Interviewer: The target is a phospholipid/glycerol acyltransferase domain-containing protein from unclassified Chloroflexota, and the binder is a 67-residue minibinder.

The target sequence is: MGQAYGVRSRIARLIVRVLFAAVFHIRHCGTLPARGPLLVVANHQGWADGFVLAASFPLSAEVRLLGDREGTGKVWWWRAVLRAVGMVITIERTSTTADRAAIAATLAALERGQIVVVFAEGRVSRAESALGPFERGVGYLALRSGAPVLPVWLSGTAELYLRKELATIAGTPRVVPRGVPTKDATLVLARALHDDLARLEPSERAPEPARKRMRWLTNLF

The starting binder is: SKLELEDKFDEYLKKIMEKIQEIAKRMFKKGFGKATKGEIKELLDNLILFFISAFFAEAVIALKFGN

Backbone model:
């Protein structure tokens, strides 16, 4: 089991919400529910993605991020802080035993009615680009848990500057009945979830300002 | 000018943030449970400095140049 969700988790989310609201303009389209069980799939463009999601759900929600413990040594230190406050369920890609523990922790969080965010591309795009293919594991989690799967598109997070318009665009949850997570079933579902998220990509982008203040925020982590 | 003042504040804030990241990285490499009271204070002082400086910069620009 991972760290229990509690008061520290909610305080951390409130702090992030206040800080991000002071620096950026975050717009919310669609509904981010207050109650799970819910598996959330999102695109991943930069370091702010998890924070934007954690800040955007209602404070009564119990939101956890499924994240990679292993890092390059430059960004991982602060994921450890989020883990300590109970917001991150860690995957260790170099160990099958640790991966099973992360899967078990995720399933337990969903069983408790929590909301778990997965960045299913398996990498950070670092560009406002078309959605890459999903790793099969998101289909596995959906089939094993039977939790509805909410696609949420994150807009604007690939490049950060003062008062940039960021957005969360929530679609409609997909109902996924529990099933045997065969290789084929998990792959088919992962593709369906990919397409659900890809359909949320905005057709229009916000106009770029003539001047980008504090653009160094892009590379903060 | 407004642009020149904004650039100076932005660069100053960047320097403080870089220091915060360096302190946090040092503390994390040795483990947060092993952090000294002095290291915790250094981190908090710089976090407070960052937010006070950011608030002051915004206020100065607003008072000097208006909305």

What does the site look like?

Designer: The target's helices offer a hydrophobic surface that includes L19, A22, V23, W76, W77, V81 and W216. Its loops add M214, L220 and the positively charged R163, R211 and R213. Every structure and binding outcome here is computed, and none is measured. Each round is compared with the reference, meaning the best design so far.

Interviewer: What do A24I and F28M do together in the binder's first helix?

Designer: Predicted affinity stays about level, so the start remains the reference. Isoleucine keeps alanine's contact with target W77 and also reaches W78, while methionine meets target W76, W77 and A80 just as phenylalanine does. Binder F51 picks up target V18, but the added contacts bring no clear benefit.

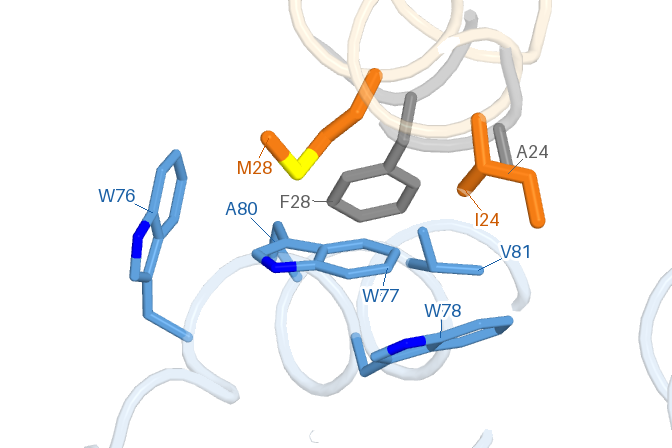
A24I and F28M near target W76, W77 and W78, with the old binder laid onto the new pose, old side chains gray, new ones orange and target residues blue. These views use one predicted model apiece and draw its polar contacts as dashes; the text follows the consensus of the predictions, so the two can differ.

Interviewer: How about L3E with F28A?

Designer: Predicted affinity rises, and this becomes the reference. Glutamate lies against target R211 as leucine does, with a complementary charge but no salt bridge. Alanine keeps target W77 and gives up W76 and A80, while binder F32 gains target A80 and A84, and binder F51 gains target V18. Removing the ring may let the neighboring binder loop settle closer, though neither swap can be credited alone.

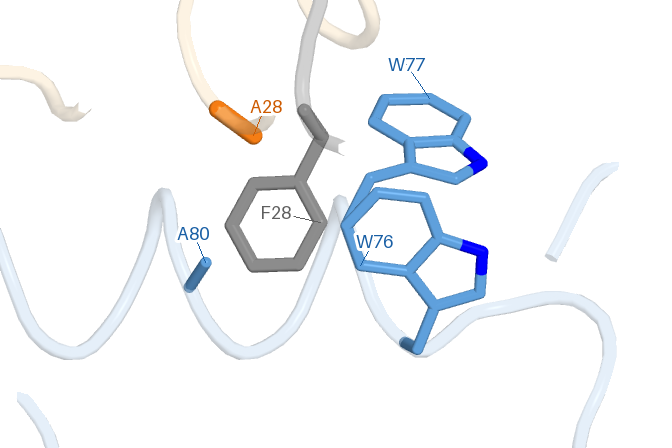
F28A beside target W76, W77 and A80.

Interviewer: What happens with A24Y?

Designer: Predicted affinity falls sharply, and the swap is dropped. Alanine rests against target W77, whereas the tyrosine variant cannot be placed reliably on the target. A large, rigid ring may not fit here, but there are no dependable new contacts to check that against.

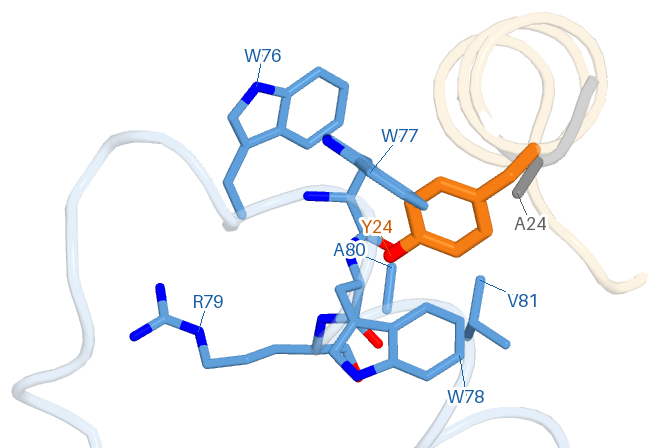
A24Y laid onto the earlier design's pose, near target W77, A80 and V81.

Interviewer: And E39D, in the second helix?

Designer: The calculation is indifferent, so the reference stands. Neither glutamate nor the shorter aspartate has a consistent partner on the target, and the charge is unchanged.

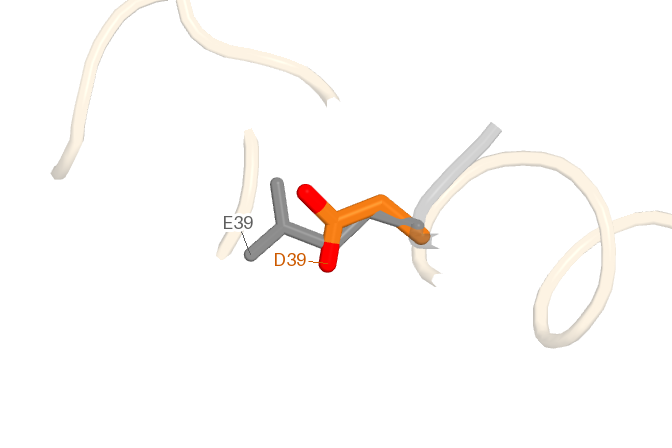
E39D, with no target residue near enough to draw.

Interviewer: What about pairing A24L with L47M?

Designer: Predicted binding is about the same, and neither is kept. Leucine at 24 retains target W77 and adds V81. In the second helix, methionine at 47 only grazes target I15 and L19, as the original leucine does.

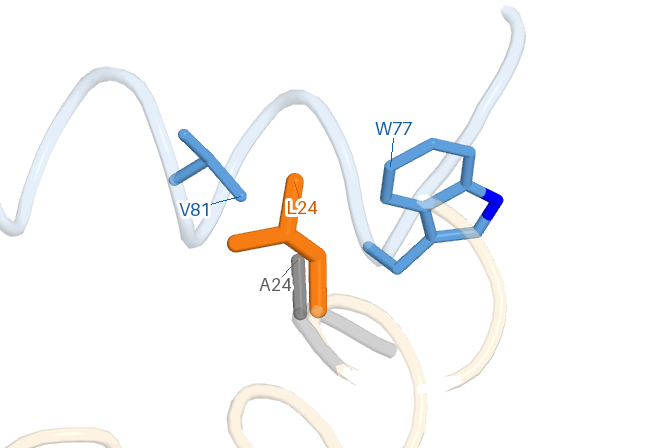
A24L next to target W77 and V81.

Interviewer: And A24I by itself?

Designer: Predicted affinity holds steady, so alanine stays. Both side chains touch target W77. Position 24 seems to accept branched aliphatic groups without profiting from them, while tyrosine appears to exceed the available room.

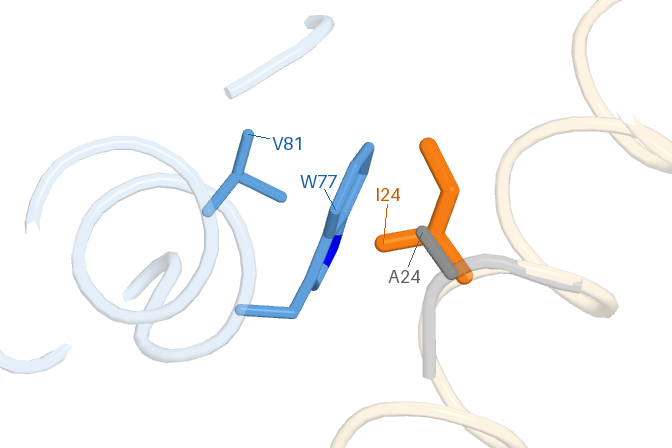
A24I with target W77 and V81.

Interviewer: How does M17Y fare?

Designer: It is strongly disfavored by the calculation and is discarded. Methionine, in the middle of the first helix, nestles against target W216 and L220. With tyrosine, no trustworthy arrangement of the complex emerges. A flexible, nonpolar chain probably follows that surface better than a stiff ring with a hydroxyl.

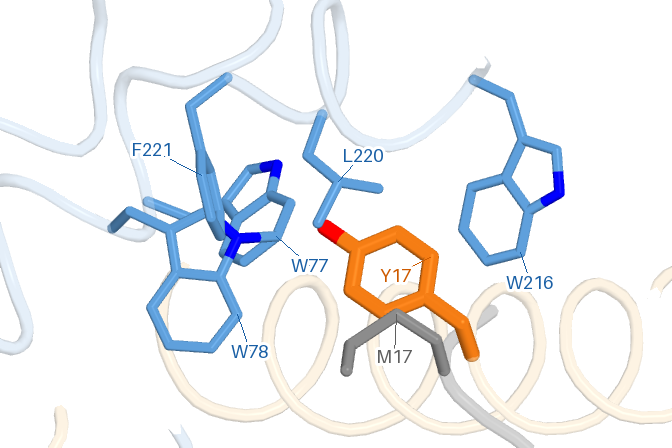
M17Y among target W77, W216, L220 and F221.

Interviewer: What does E3Q do?

Designer: It leaves predicted affinity essentially unchanged, and glutamate stays. Glutamine leans on target R211 too, which suggests that a negative charge is not essential at binder position 3.

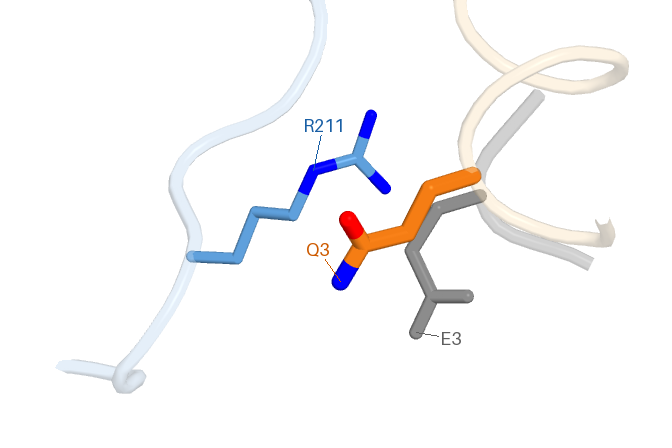
E3Q beside target R211.

Interviewer: And E58F, in the third helix?

Designer: Predicted binding hardly moves, so the reference is retained. Glutamate's salt bridge to target R163 disappears, and phenylalanine finds no lasting contact. Binder F51 also loses target V18 and A22. The contacts do not explain why these losses cost so little.

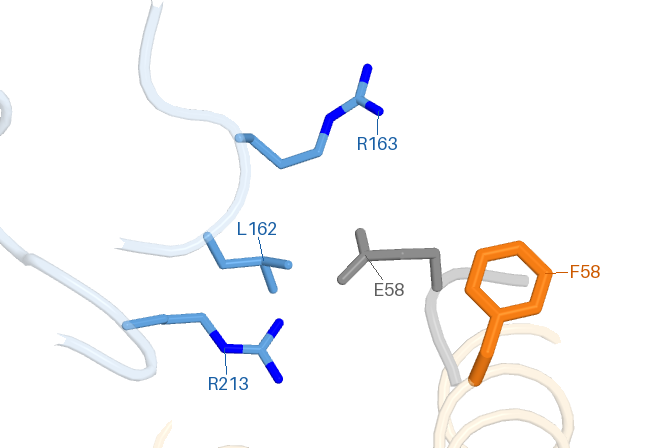
E58F near target L162, R163 and R213.

Interviewer: What if D7E comes with E58L?

Designer: The pair is predicted to diminish binding and is set aside. Aspartate at 7 forms a salt bridge with target R211, which the longer glutamate merely brushes. Leucine at 58 loses the bridge to target R163. Binder L13, F32 and F51 also lose target M214, A84 and V18, respectively. Since E58F removes the same R163 bridge without a clear penalty, D7E is a plausible cause, but this round does not isolate it.

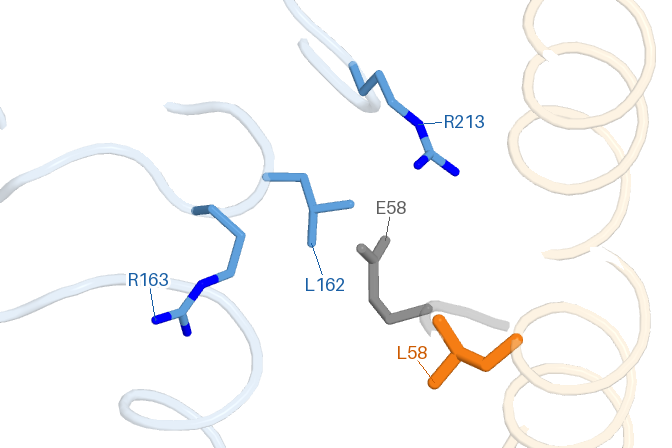
E58L with target L162, R163 and R213.

Interviewer: What comes of D10M?

Designer: Predicted affinity falls steeply, so aspartate stays. In the reference it sits against target R213 and M214 and forms a salt bridge with the arginine. The methionine variant has no reliable placement, suggesting that a nonpolar chain cannot replace this charge pairing.

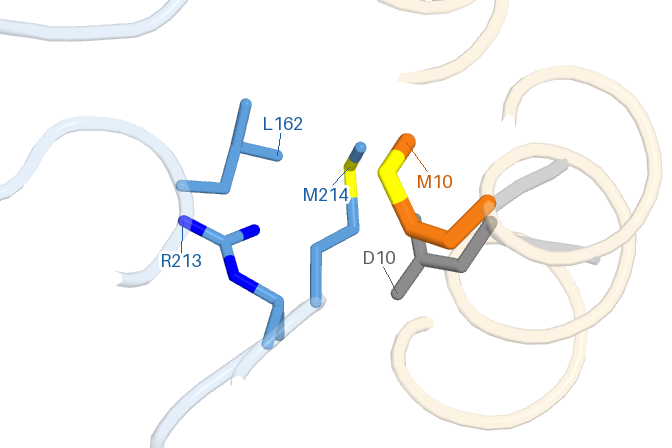
D10M near target L162, R213 and M214.

Interviewer: And D10Y together with F51W?

Designer: The calculation strongly disfavors them, and neither carries forward. The reference has binder D10 paired with target R213 and binder F51 against target V18, L19 and A22, while the variant's position is too uncertain to read. Losing the aspartate would account for both this round and D10M, although the bulkier tryptophan may contribute.

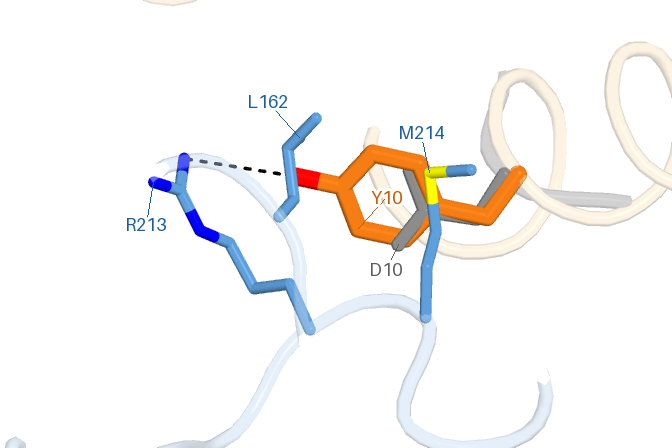
D10Y beside target L162, R213 and M214.

Interviewer: What about F55R, in the second helix?

Designer: It is predicted to boost binding and joins the reference. Phenylalanine and arginine both touch target A22, so the contacts leave the gain unexplained. One possibility is that arginine's carbon chain preserves the contact while its charged tip is more comfortable in water.

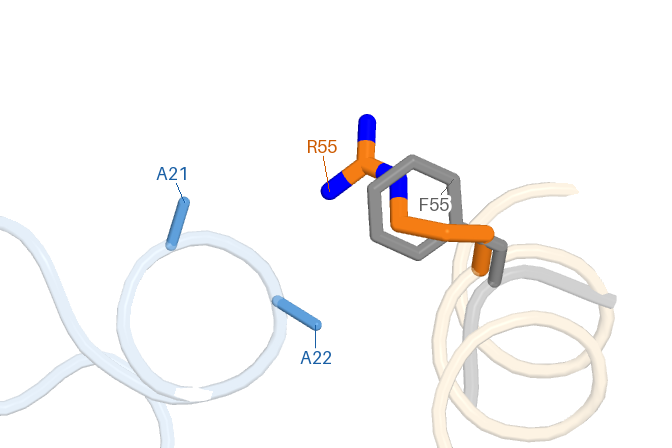
F55R next to target A21 and A22.

Interviewer: How do F51A and A57P do together?

Designer: Predicted affinity rises, and both are carried forward. Phenylalanine at 51 presses against target V18 and A22, whereas alanine only skims them and L19. Around it, binder L47 gains target L19, binder A54 gains target A22, and binder F50 trades target V23 for W216. Position 57, in the third helix, has no persistent target contact either way. The smaller side chain may let the second helix reseat, or proline may shape the nearby backbone, and the two effects cannot be separated.

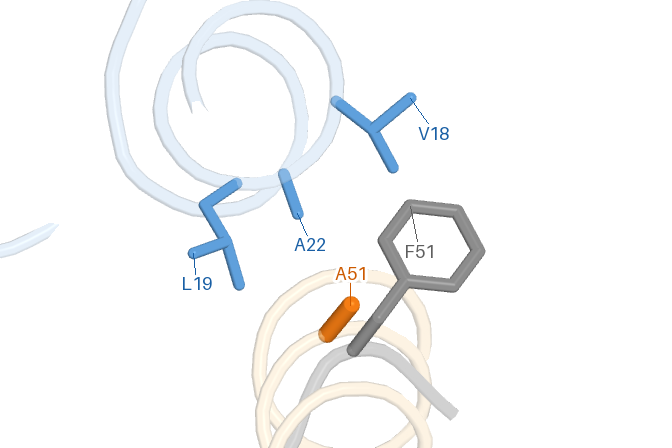
F51A facing target V18, L19 and A22.

Interviewer: What is the effect of F50I?

Designer: Predicted affinity falls, so phenylalanine remains. Its ring contacts target W216, while isoleucine meets target L19 instead. The backbone hydrogen bonds from binder A54 and R55 to target R163 vanish, as does the close approach between the two positive arginines. The aromatic contact may help hold this helix in place, outweighing any relief of repulsion.

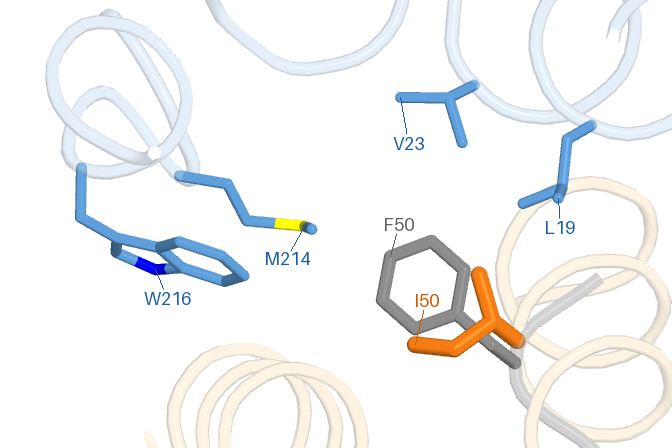
F50I among target L19, V23, M214 and W216.

Interviewer: And L13M, back in the first helix?

Designer: The calculation favors it, making this the reference. Both side chains contact target M214, but with methionine, binder D10 gains a hydrogen bond to the backbone of target M214, and its own backbone bonds to target W216. Binder E3 also regains contact with target R211. The unbranched chain plausibly lets the helix fit more snugly along the target loop.

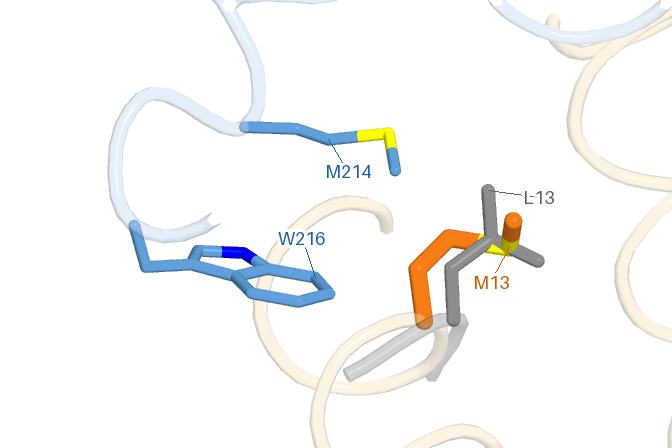
L13M beside target M214 and W216.

Interviewer: What does Q21K change?

Designer: Predicted affinity is much the same, and glutamine is kept. In the reference it lies against target W77. Lysine preserves that contact, reaches target L220 and hydrogen bonds to its backbone. The cost of taking a charged group partly out of water may offset the new bond.

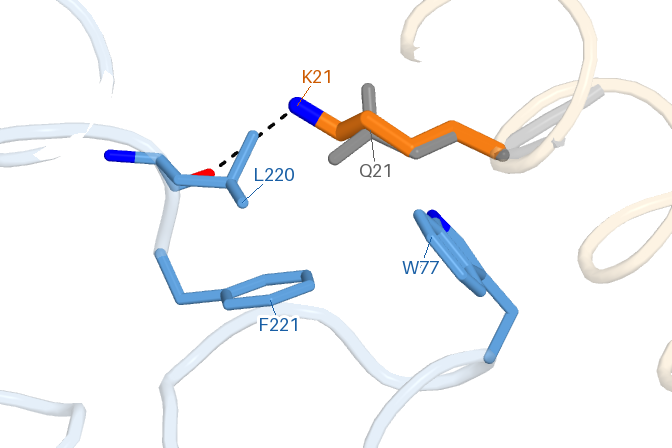
Q21K near target W77, L220 and F221.

Interviewer: Which design ranks highest overall?

Designer: The one carrying L3E, L13M, F28A, F51A, F55R and A57P. Its predicted binding is far better than the start's, and its interface is modelled with confidence.

Its sequence is: SKEELEDKFDEYMKKIMEKIQEIAKRMAKKGFGKATKGEIKELLDNLILFAISARFPEAVIALKFGN

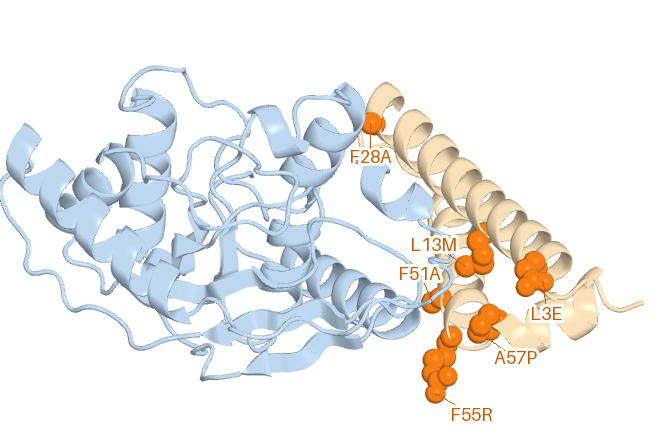
The whole final complex, with the target pale blue, the binder pale orange and the side chains that differ from the start as orange spheres.

Interviewer: So what does this target want from a binder?

Designer: The predictions favor an acidic stretch on the first helix, with binder E6, D7 and D10 facing target R211 and R213. Aspartate at 10 has the strongest support, whereas the charges at 3 and 58 look dispensable. Beside that stretch, they favor flexible methionines at 13 and 17 against target M214, W216 and L220, and phenylalanine at 50 against target W216.

Small residues suffice elsewhere. Alanine serves at 24, and alanines at 28 and 51, each favored only as part of a pair, accompany broader hydrophobic contact by binder F32, L47 and A54. Arginine is preferred to phenylalanine at 55, despite ending up near target R163. The changes to avoid, by these predictions, are tyrosine at 17 or 24, isoleucine at 50, D7E combined with E58L, and replacing the aspartate at 10 with a large uncharged side chain.